# Recognition of a PRD domain-containing protein by a minibinder

Target, a PRD domain-containing protein from Bacillaceae (possibly a single domain of it): MVQGPFTVQKALNNNVVIAQSDHNQEVIFIGKGIGFGMKNGDYFESTTYDKVYSLVDEQEQEKYIRLVTKETEETLLIIHESIEKIHEVIGFQLGEQLHFALTQHLALALQRTRDRTEIQNPFLTETKWLYYDTYQIAESVVAFIHDKTGLRLPGAEVGFITLHIQSAIRDSHSSLNKESDLLVRCVRYIEEKAEVKLSHDLVSFRRLIHHIKQIMKEPVNDEGSKFNEEVILMLKENNPLCYNISRNLVRMIEKSARVSLGSSEVIHLMIYVQTVLDKQNKT

Starting minibinder, 86 residues: MLERLMFLYMKISNVPPEDLKDFKFEFKFEADDGKAEVKVKIKGGEPRVEIENLDNLSPEDRRDILDRAEDLAEIIQIFLKQVRGL

Computed backbone of the complex, before any changes:
């Protein structure tokens, strides 16, 4: 956190101020109305304003200044307000690189929507089910932008916004890669063995995906219950396809996550798999 | 790999149209626990792949990473076409 006091060097517009600390550190402040009436040499205290974002890194400052010269003051304010709404929901502020990346993407998305030059997003479906909660945040951003501008960003852009937010939520890409690869393999395995195509819009599908994610995050091993053995035998007899699918899914998760899961996990996973398959069989 | 391609496409879609012919970005994948890295840039509108520390790999691993880098370049070319609207 950059510490004041700050002296204004220049207000680029009503919402963007270049200032300098008493340690000769240059900071760009972004916030609604913070630049109004500001002149060179004025005292600036960011804590008197609500929802102020600060840029300290020199490279990110240069990138943002170029955006200020390229985009209207109104557009950049709406984007700032959109990002502050994201901060409220996720509970922390984006780092400077991710803040700029999302700012630029929202500016490009608005331009594409105005110009009717939509780009395709072949990963939209996967993005939605892999990052469902984050996708809901992105939809609220699109709703806010629509309310402020009359422009509705298309679904492809919702997917891109989701990925920008998801980058900020996760600390490790390698952990994320293994999870998504496993989830896709699990879904394909179910589809192949049951000879169906799963509908990604159903609550049962989302619950299955969420359950597999929870297994990987918090594996539980309750090996050796006699009750579990009796239940397993009953389930094998009643629905051998679902049992075989679920047992193999457990093995896939164990191998990928390098964990040992108990027999109760086969039972739990069967519940989710059976529910998903039952919903697909209803026309 | 799916997730990494999703984020790669998002990054390409975030390049201003005037910059699509020449820009540098990093798409890294590692061979043998990070002994070699693949990086990509766009020059003249085409992907250029750079592999760092290639000499640290066995001949078999070297062939594998070169094959994967070629596949990546083809995928990136497809992504560039989609961003440009064909």

The site is largely helical, with a hydrophobic patch formed by target Phe123, Leu130, Phe160 and Leu163. The binder lays helix 1 across it, presenting Leu2, Leu5, Met6, Phe7, Tyr9 and Met10, while helix 2 adds Phe79. Polar contacts lie at either end: binder Glu3 meets target Tyr131, binder Asn14 meets the target helix bearing His105, and binder Glu18 reaches target Lys70.

All structures and binding effects described here are model predictions, and none is an experimental finding. Each variant is compared with its parent, the best design up to that point.

## The two ends of binder helix 1

The first mutant is Asn14Ile; predicted target binding is greatly diminished. In the parent, binder Asn14 packs against target His105 and hydrogen-bonds to the backbone of Ala101 and His105, while its own backbone bonds to target Gln104. The variant cannot be placed reliably on the target. Isoleucine has no amide to offer those backbone groups, which suggests that asparagine anchors this end of the helix.

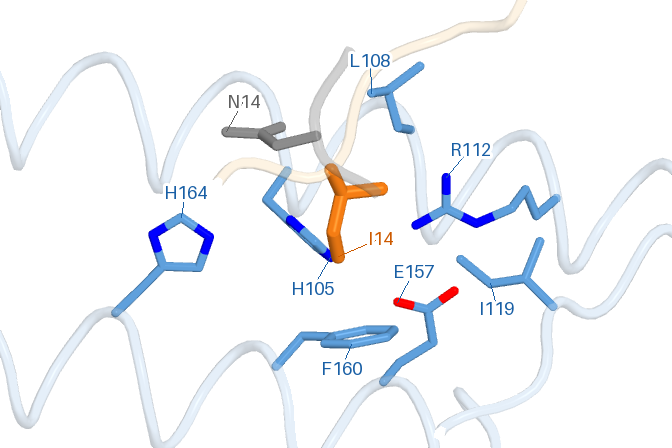
Asn14Ile laid onto the parent's pose, with the old side chain in gray, the new one in orange, and target residues including His105, Leu108 and Arg112 in blue. These views use one predicted model apiece and draw its polar contacts as dashes; only those that persist from model to model count as bonds in the text.

One would expect the variant combining Leu2Tyr, Glu18Lys, Phe79Leu and Gln82Arg to bind the target more weakly than the parent. Binder Tyr2 keeps the leucine's contacts, reaches target Val184 and hydrogen-bonds to target Glu126. However, Lys18 gives up the salt bridge to target Lys70, Leu79 loses target Phe123, and Arg82 finds no lasting partner. The binder shifts, rearranging the hydrogen bonds of its Asn14. This variant alone cannot show which mutation is responsible.

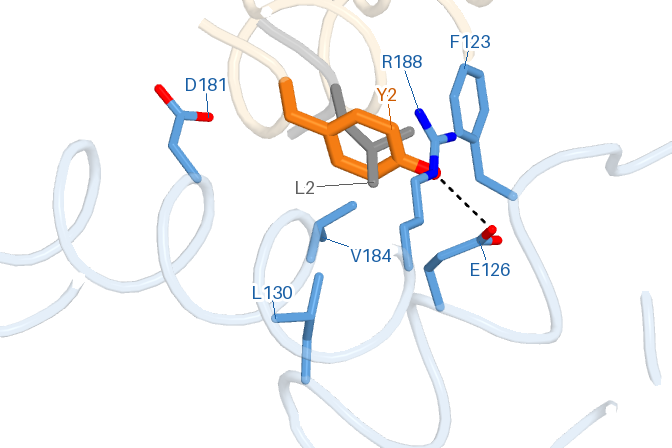
Leu2Tyr, with target Phe123, Glu126, Asp181 and Val184.

Together, Glu3Leu, Met10Glu, Asn14Asp and Glu18Ala probably impair binding severely, according to the model. No dependable pose emerges. In the parent, binder Met10 lies against target Phe160, Leu163 and His164, where a carboxylate would presumably be costly to bury. The other mutations remove or alter the groups that bond to target Tyr131, the backbone around His105, and Lys70, so several causes are plausible.

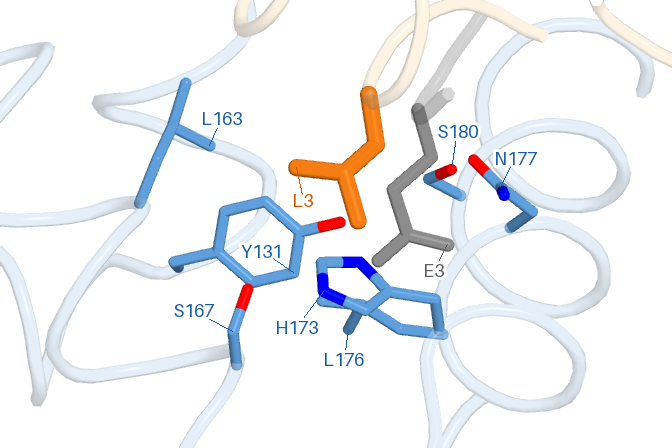
Glu3Leu, with target Tyr131, Leu176, Asn177 and Ser180.

## Binder helix 2 and the amino terminus

If Phe79Ile is introduced, the predicted verdict for binding is impairment. The parent's ring extends from helix 2 to target Phe123, whereas isoleucine makes no persistent contact with the target. A new salt bridge between binder Asp19 and target Arg66 does not compensate. The shorter, branched side chain seems unable to span the gap.

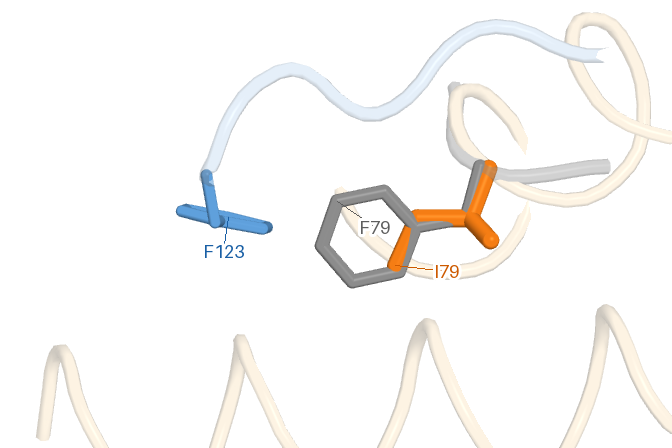
Phe79Ile, with target Phe123.

The Glu3Val variant's computed affinity sinks far below the parent's. Binder Glu3, in the first turn of helix 1, hydrogen-bonds to target Tyr131 and rests against Tyr131, Leu176 and Ser180. Valine retains only the Ser180 contact. The pose shifts, and even the distant bond from the backbone of binder Asn14 to target Gln104 disappears. A polar attachment at position 3 may help to align the whole helix.

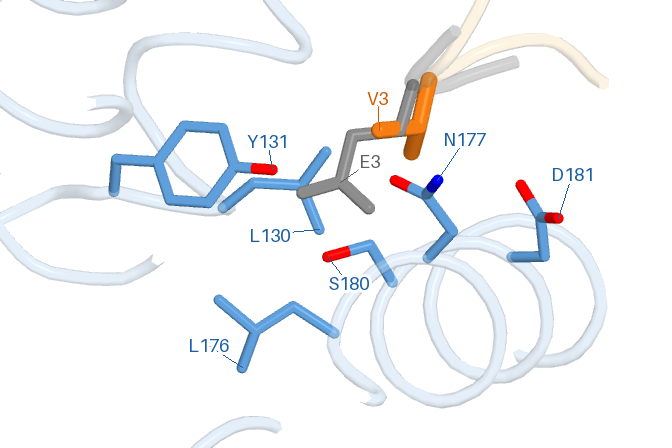
Glu3Val, with target Tyr131, Leu176, Ser180 and Asp181.

In the Val83Ile mutant, predicted target binding is preserved. This residue, late in binder helix 2, only grazes target Ile119 before and after the mutation. The extra carbon apparently buries little new surface, and the starting design remains the parent.

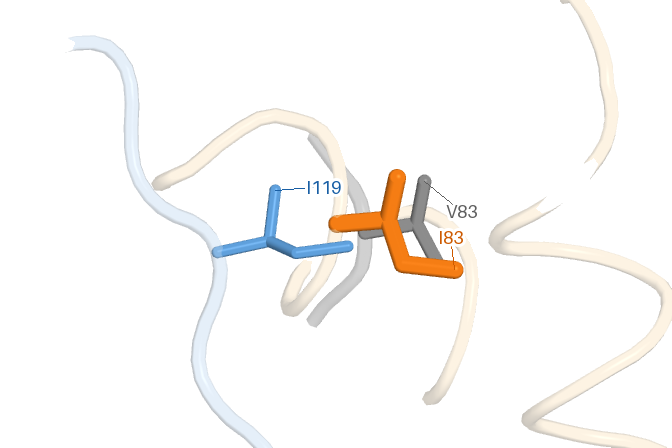
Val83Ile, with target Ile119.

## An outlying loop and the first helical turn

One would expect the Phe25Gly variant to bind the target more tightly than the parent. Position 25 lies in a binder loop and has no stable contact with the target in either form, so local contacts do not explain the gain. Glycine may let the binder settle differently. Binder Asn14 now packs against target His164, Pro16 against target Leu108, and Phe79 leaves target Phe123 for Ile119. Meanwhile binder Phe7 loses target Ser167, and Tyr9 loses its hydrogen bond to the backbone of target Gln120. This variant becomes the parent.

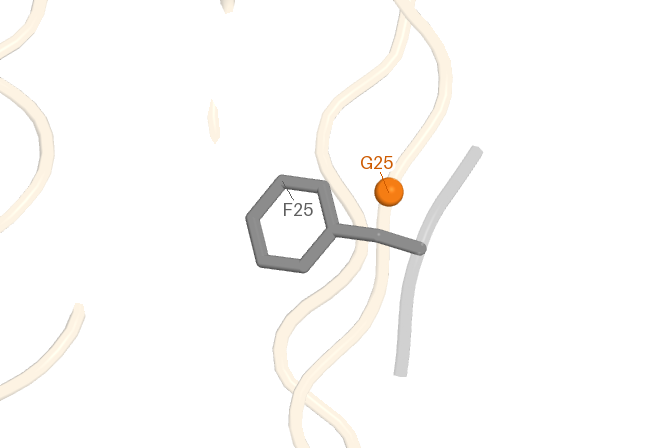
Phe25Gly, with the old binder laid onto the new pose and no target residue near enough to be drawn.

Glu3Arg probably makes no difference to modelled binding. The contacts with target Tyr131 give way to a hydrogen bond with target Asn177 and a salt bridge with Asp181, although the arginine also approaches the like charge of target Arg170. Since charge reversal is tolerated where valine is not, polar bonding appears to matter more than the sign of the charge. The parent keeps Glu3.

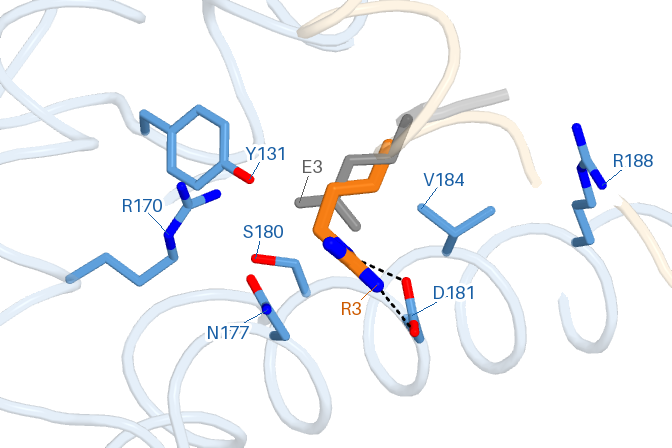
Glu3Arg, with target Tyr131, Arg170, Asn177 and Asp181.

## The hydrophobic face

With Met6Leu introduced, the computed verdict is weaker binding. Binder Met6 reaches from helix 1 to target Phe123, Thr127, Leu130 and Leu163, but leucine touches only Phe123 and Leu163. Farther along, binder Asn14 and Pro16 lose their packing against target His164 and Leu108, respectively. Both side chains are hydrophobic, so the difference probably lies in the length and flexibility of methionine.

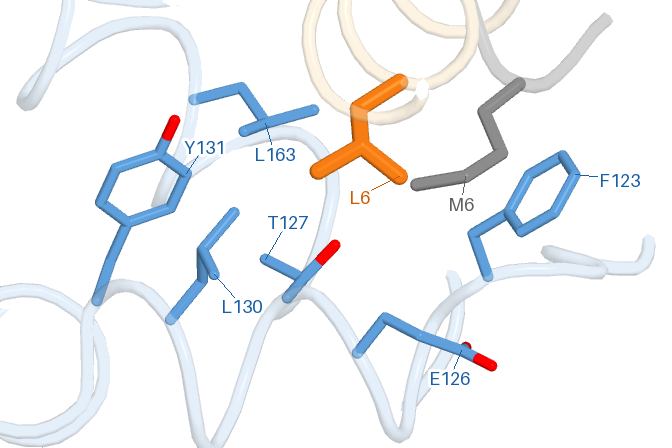
Met6Leu, with target Phe123, Thr127, Leu130 and Leu163.

For the variant carrying Leu2Lys, Tyr9Trp, Met10Arg and Phe79Leu, predicted affinity falls far below the parent's. Its position on the target is too uncertain for contacts to be read. In the parent, binder Leu2 and Tyr9 both lean on target Phe123, while Tyr9, Met10 and Phe79 gather around target Phe160. Adding charges and changing side-chain sizes could disrupt this cluster in several ways, which the variant does not separate.

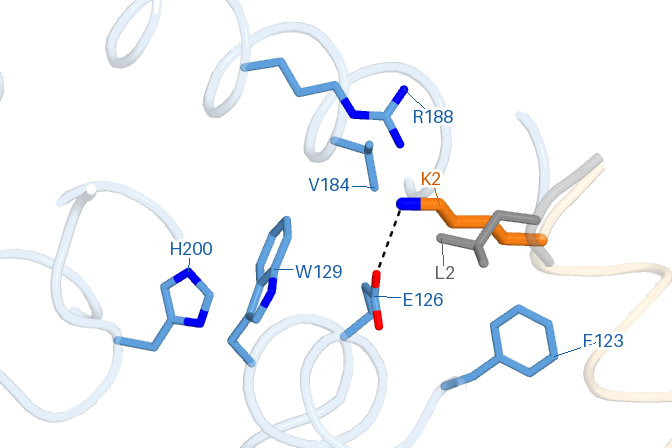
Leu2Lys, with target Phe123, Glu126, Val184 and Arg188.

The next mutant combines Met6Asp, Phe7Asp, Tyr9Phe and Phe79Leu; predicted target binding is sharply diminished. Again there is no trustworthy pose. Binder Met6 and Phe7 both cover target Leu163 in the parent, and short, charged aspartates are unlikely substitutes on such a surface. Any effect of removing the binder's Tyr9 hydroxyl or Phe79 ring cannot be told apart from theirs.

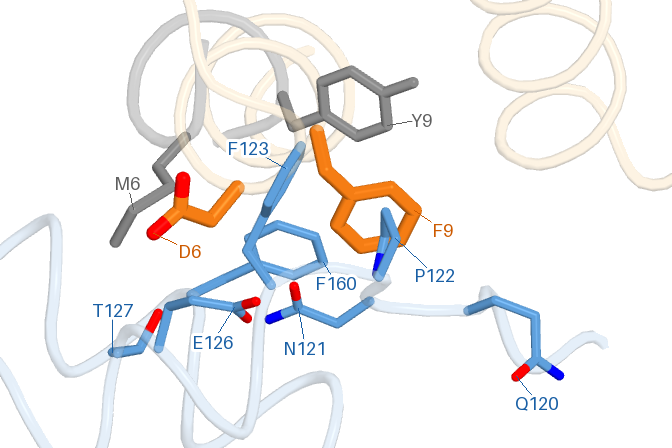
Met6Asp and Tyr9Phe laid onto the parent's pose, with target Pro122, Phe123, Thr127 and Phe160.

## Around the central patch

A variant with Glu3Pro, Phe7Tyr, Pro16Ala and Glu18Asp would be expected to bind more weakly than the parent. Binder Pro3 sits against target Ser180 and Asp181 but forfeits the hydrogen bond to Tyr131. Binder Tyr7 keeps target Leu163 and adds His173 and Leu176. In the binder loop, Ala16 leaves target Gln104 and only brushes Leu108, and Asp18 no longer pairs with target Lys70. The losses seem to outweigh the new packing, though no single mutation can be blamed.

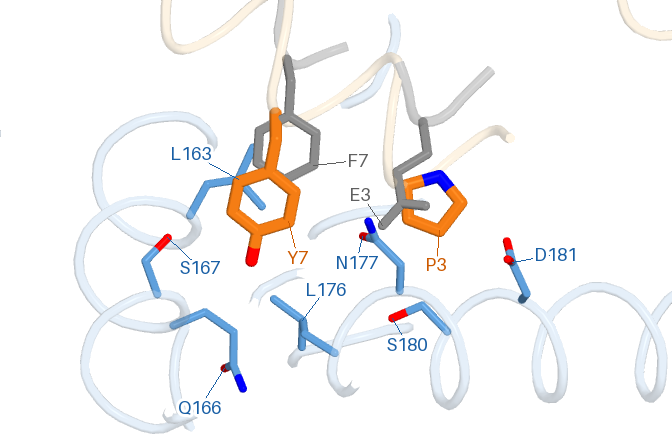
Glu3Pro and Phe7Tyr, with target Leu163, Leu176, Ser180 and Asp181.

Glu18Lys alone is predicted to make no real difference to binding. The loop's salt bridge to target Lys70 disappears, as does the packing of binder Tyr9 against target Phe160 and of binder Pro16 against target Gln104. The ion pair therefore seems dispensable, as salt bridges exposed to water often are. The mutation is not carried forward.

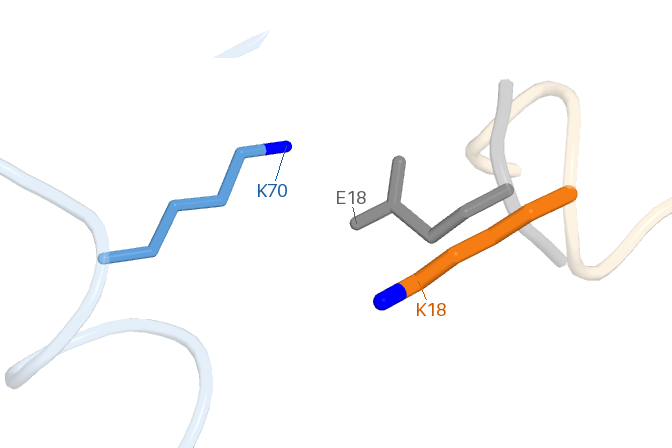
Glu18Lys, with target Lys70.

If Leu2Phe is introduced, the modelled verdict for binding is no change. At the start of helix 1, leucine lies against target Phe123 and Glu126. Phenylalanine instead meets target Val184, and its backbone hydrogen-bonds to target Asp181, while binder Phe7 gains contact with target Arg170. The exchange appears roughly even, and the parent retains Leu2.

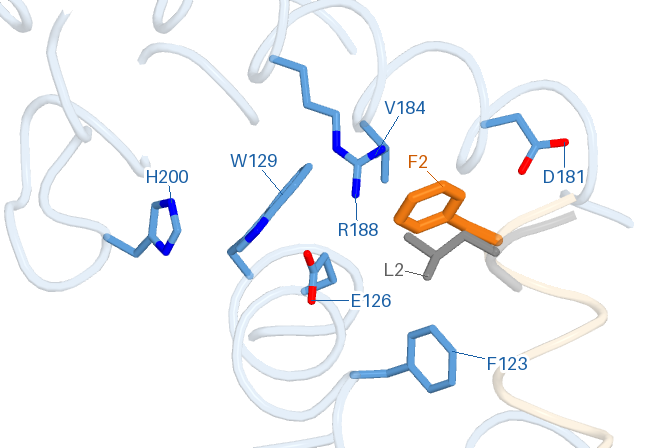
Leu2Phe, with target Phe123, Glu126, Asp181 and Val184.

With Tyr9Ile, Asp19Gly, Gln82Val and Val83Leu, the variant's expected affinity drops below the parent's. Binder Ile9 still touches target Pro122, Phe123 and Phe160, and position 19 has no regular target partner before or after. On binder helix 2, Val82 loses the glutamine's packing and backbone-directed hydrogen bond at target Gln120, and Leu83 gains target Ile119 as Phe79 loses it. The missing bond or the smaller side chain at position 9 may be responsible, but neither is isolated.

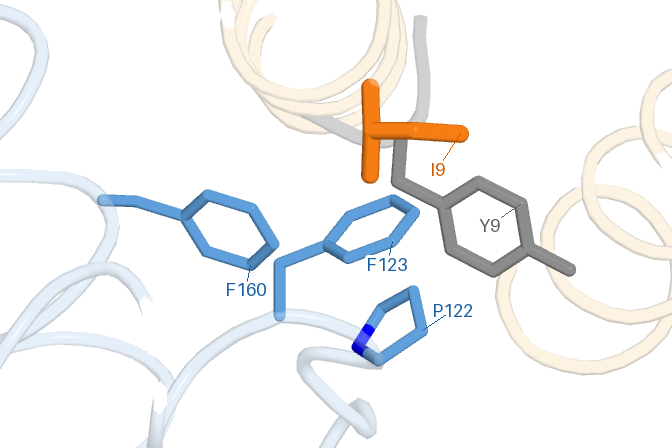
Tyr9Ile, with target Pro122, Phe123 and Phe160.

In the mutant combining Glu3Thr, Leu5Met, Ser13Ala and Phe23Tyr, predicted target binding is enhanced. Binder Thr3 exchanges target Tyr131 for hydrogen bonds with Asn177 and Asp181, and nestles against Ser180 and Asp181. Binder Met5 keeps target Phe123, Ala13 keeps target Phe160 without the former backbone bond to Arg112, and binder Tyr23 makes no sustained target contact. Elsewhere, binder Arg4 and Phe7 gain target Asn177 and Leu176, and Tyr9 recovers its bond to the backbone of target Gln120, while binder Pro16 and Phe79 lose target Leu108 and Phe160. Threonine resembles valine in shape but carries a hydroxyl, which makes its polar network an attractive explanation, although the credit belongs to the mutations as a group. All are carried forward.

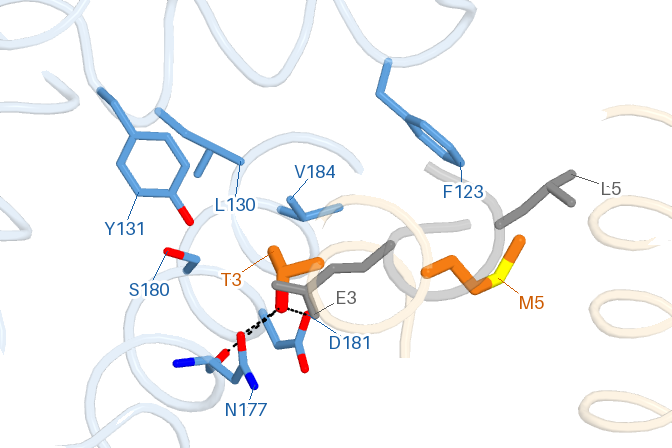
Glu3Thr and Leu5Met, with target Phe123, Tyr131, Asn177, Ser180 and Asp181.

## The interface as a whole

The best design carries Glu3Thr, Leu5Met, Ser13Ala, Phe23Tyr and Phe25Gly. It is predicted to bind far better than the starting design, and its interface is modelled with confidence.

Final sequence: MLTRMMFLYMKIANVPPEDLKDYKGEFKFEADDGKAEVKVKIKGGEPRVEIENLDNLSPEDRRDILDRAEDLAEIIQIFLKQVRGL

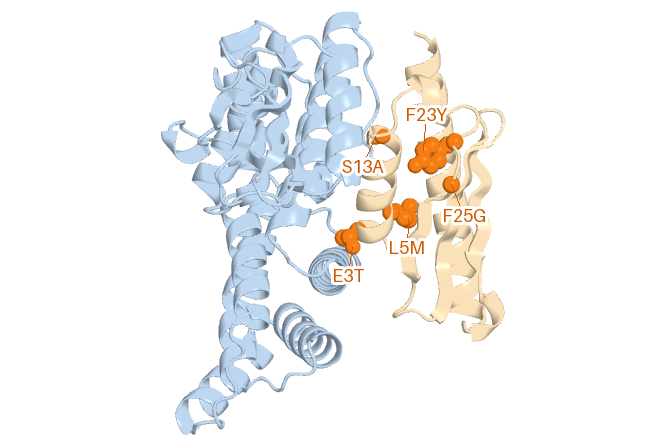
The whole final complex, with the target in pale blue, the binder in pale orange, and side chains that differ from the start as orange spheres.

The predictions favor a hydrophobic helical face secured by polar contacts at both ends. Binder Met6, Phe7, Tyr9 and Met10 cover the patch around target Phe123, Phe160 and Leu163, with methionine preferred to leucine at position 6. At one end, binder Asn14 supplies an amide for the target backbone. At the other, position 3 suits a hydrogen-bonding side chain, such as threonine facing target Asn177 and Asp181. The binder also fares better with phenylalanine than isoleucine at 79, and with glycine than phenylalanine at 25.

There is latitude for phenylalanine at binder position 2, lysine at 18 and isoleucine at 83. The predictions argue against nonpolar replacements at 3 and 14 and, on the evidence of combined mutations only, against charged residues at 6, 7 and 10.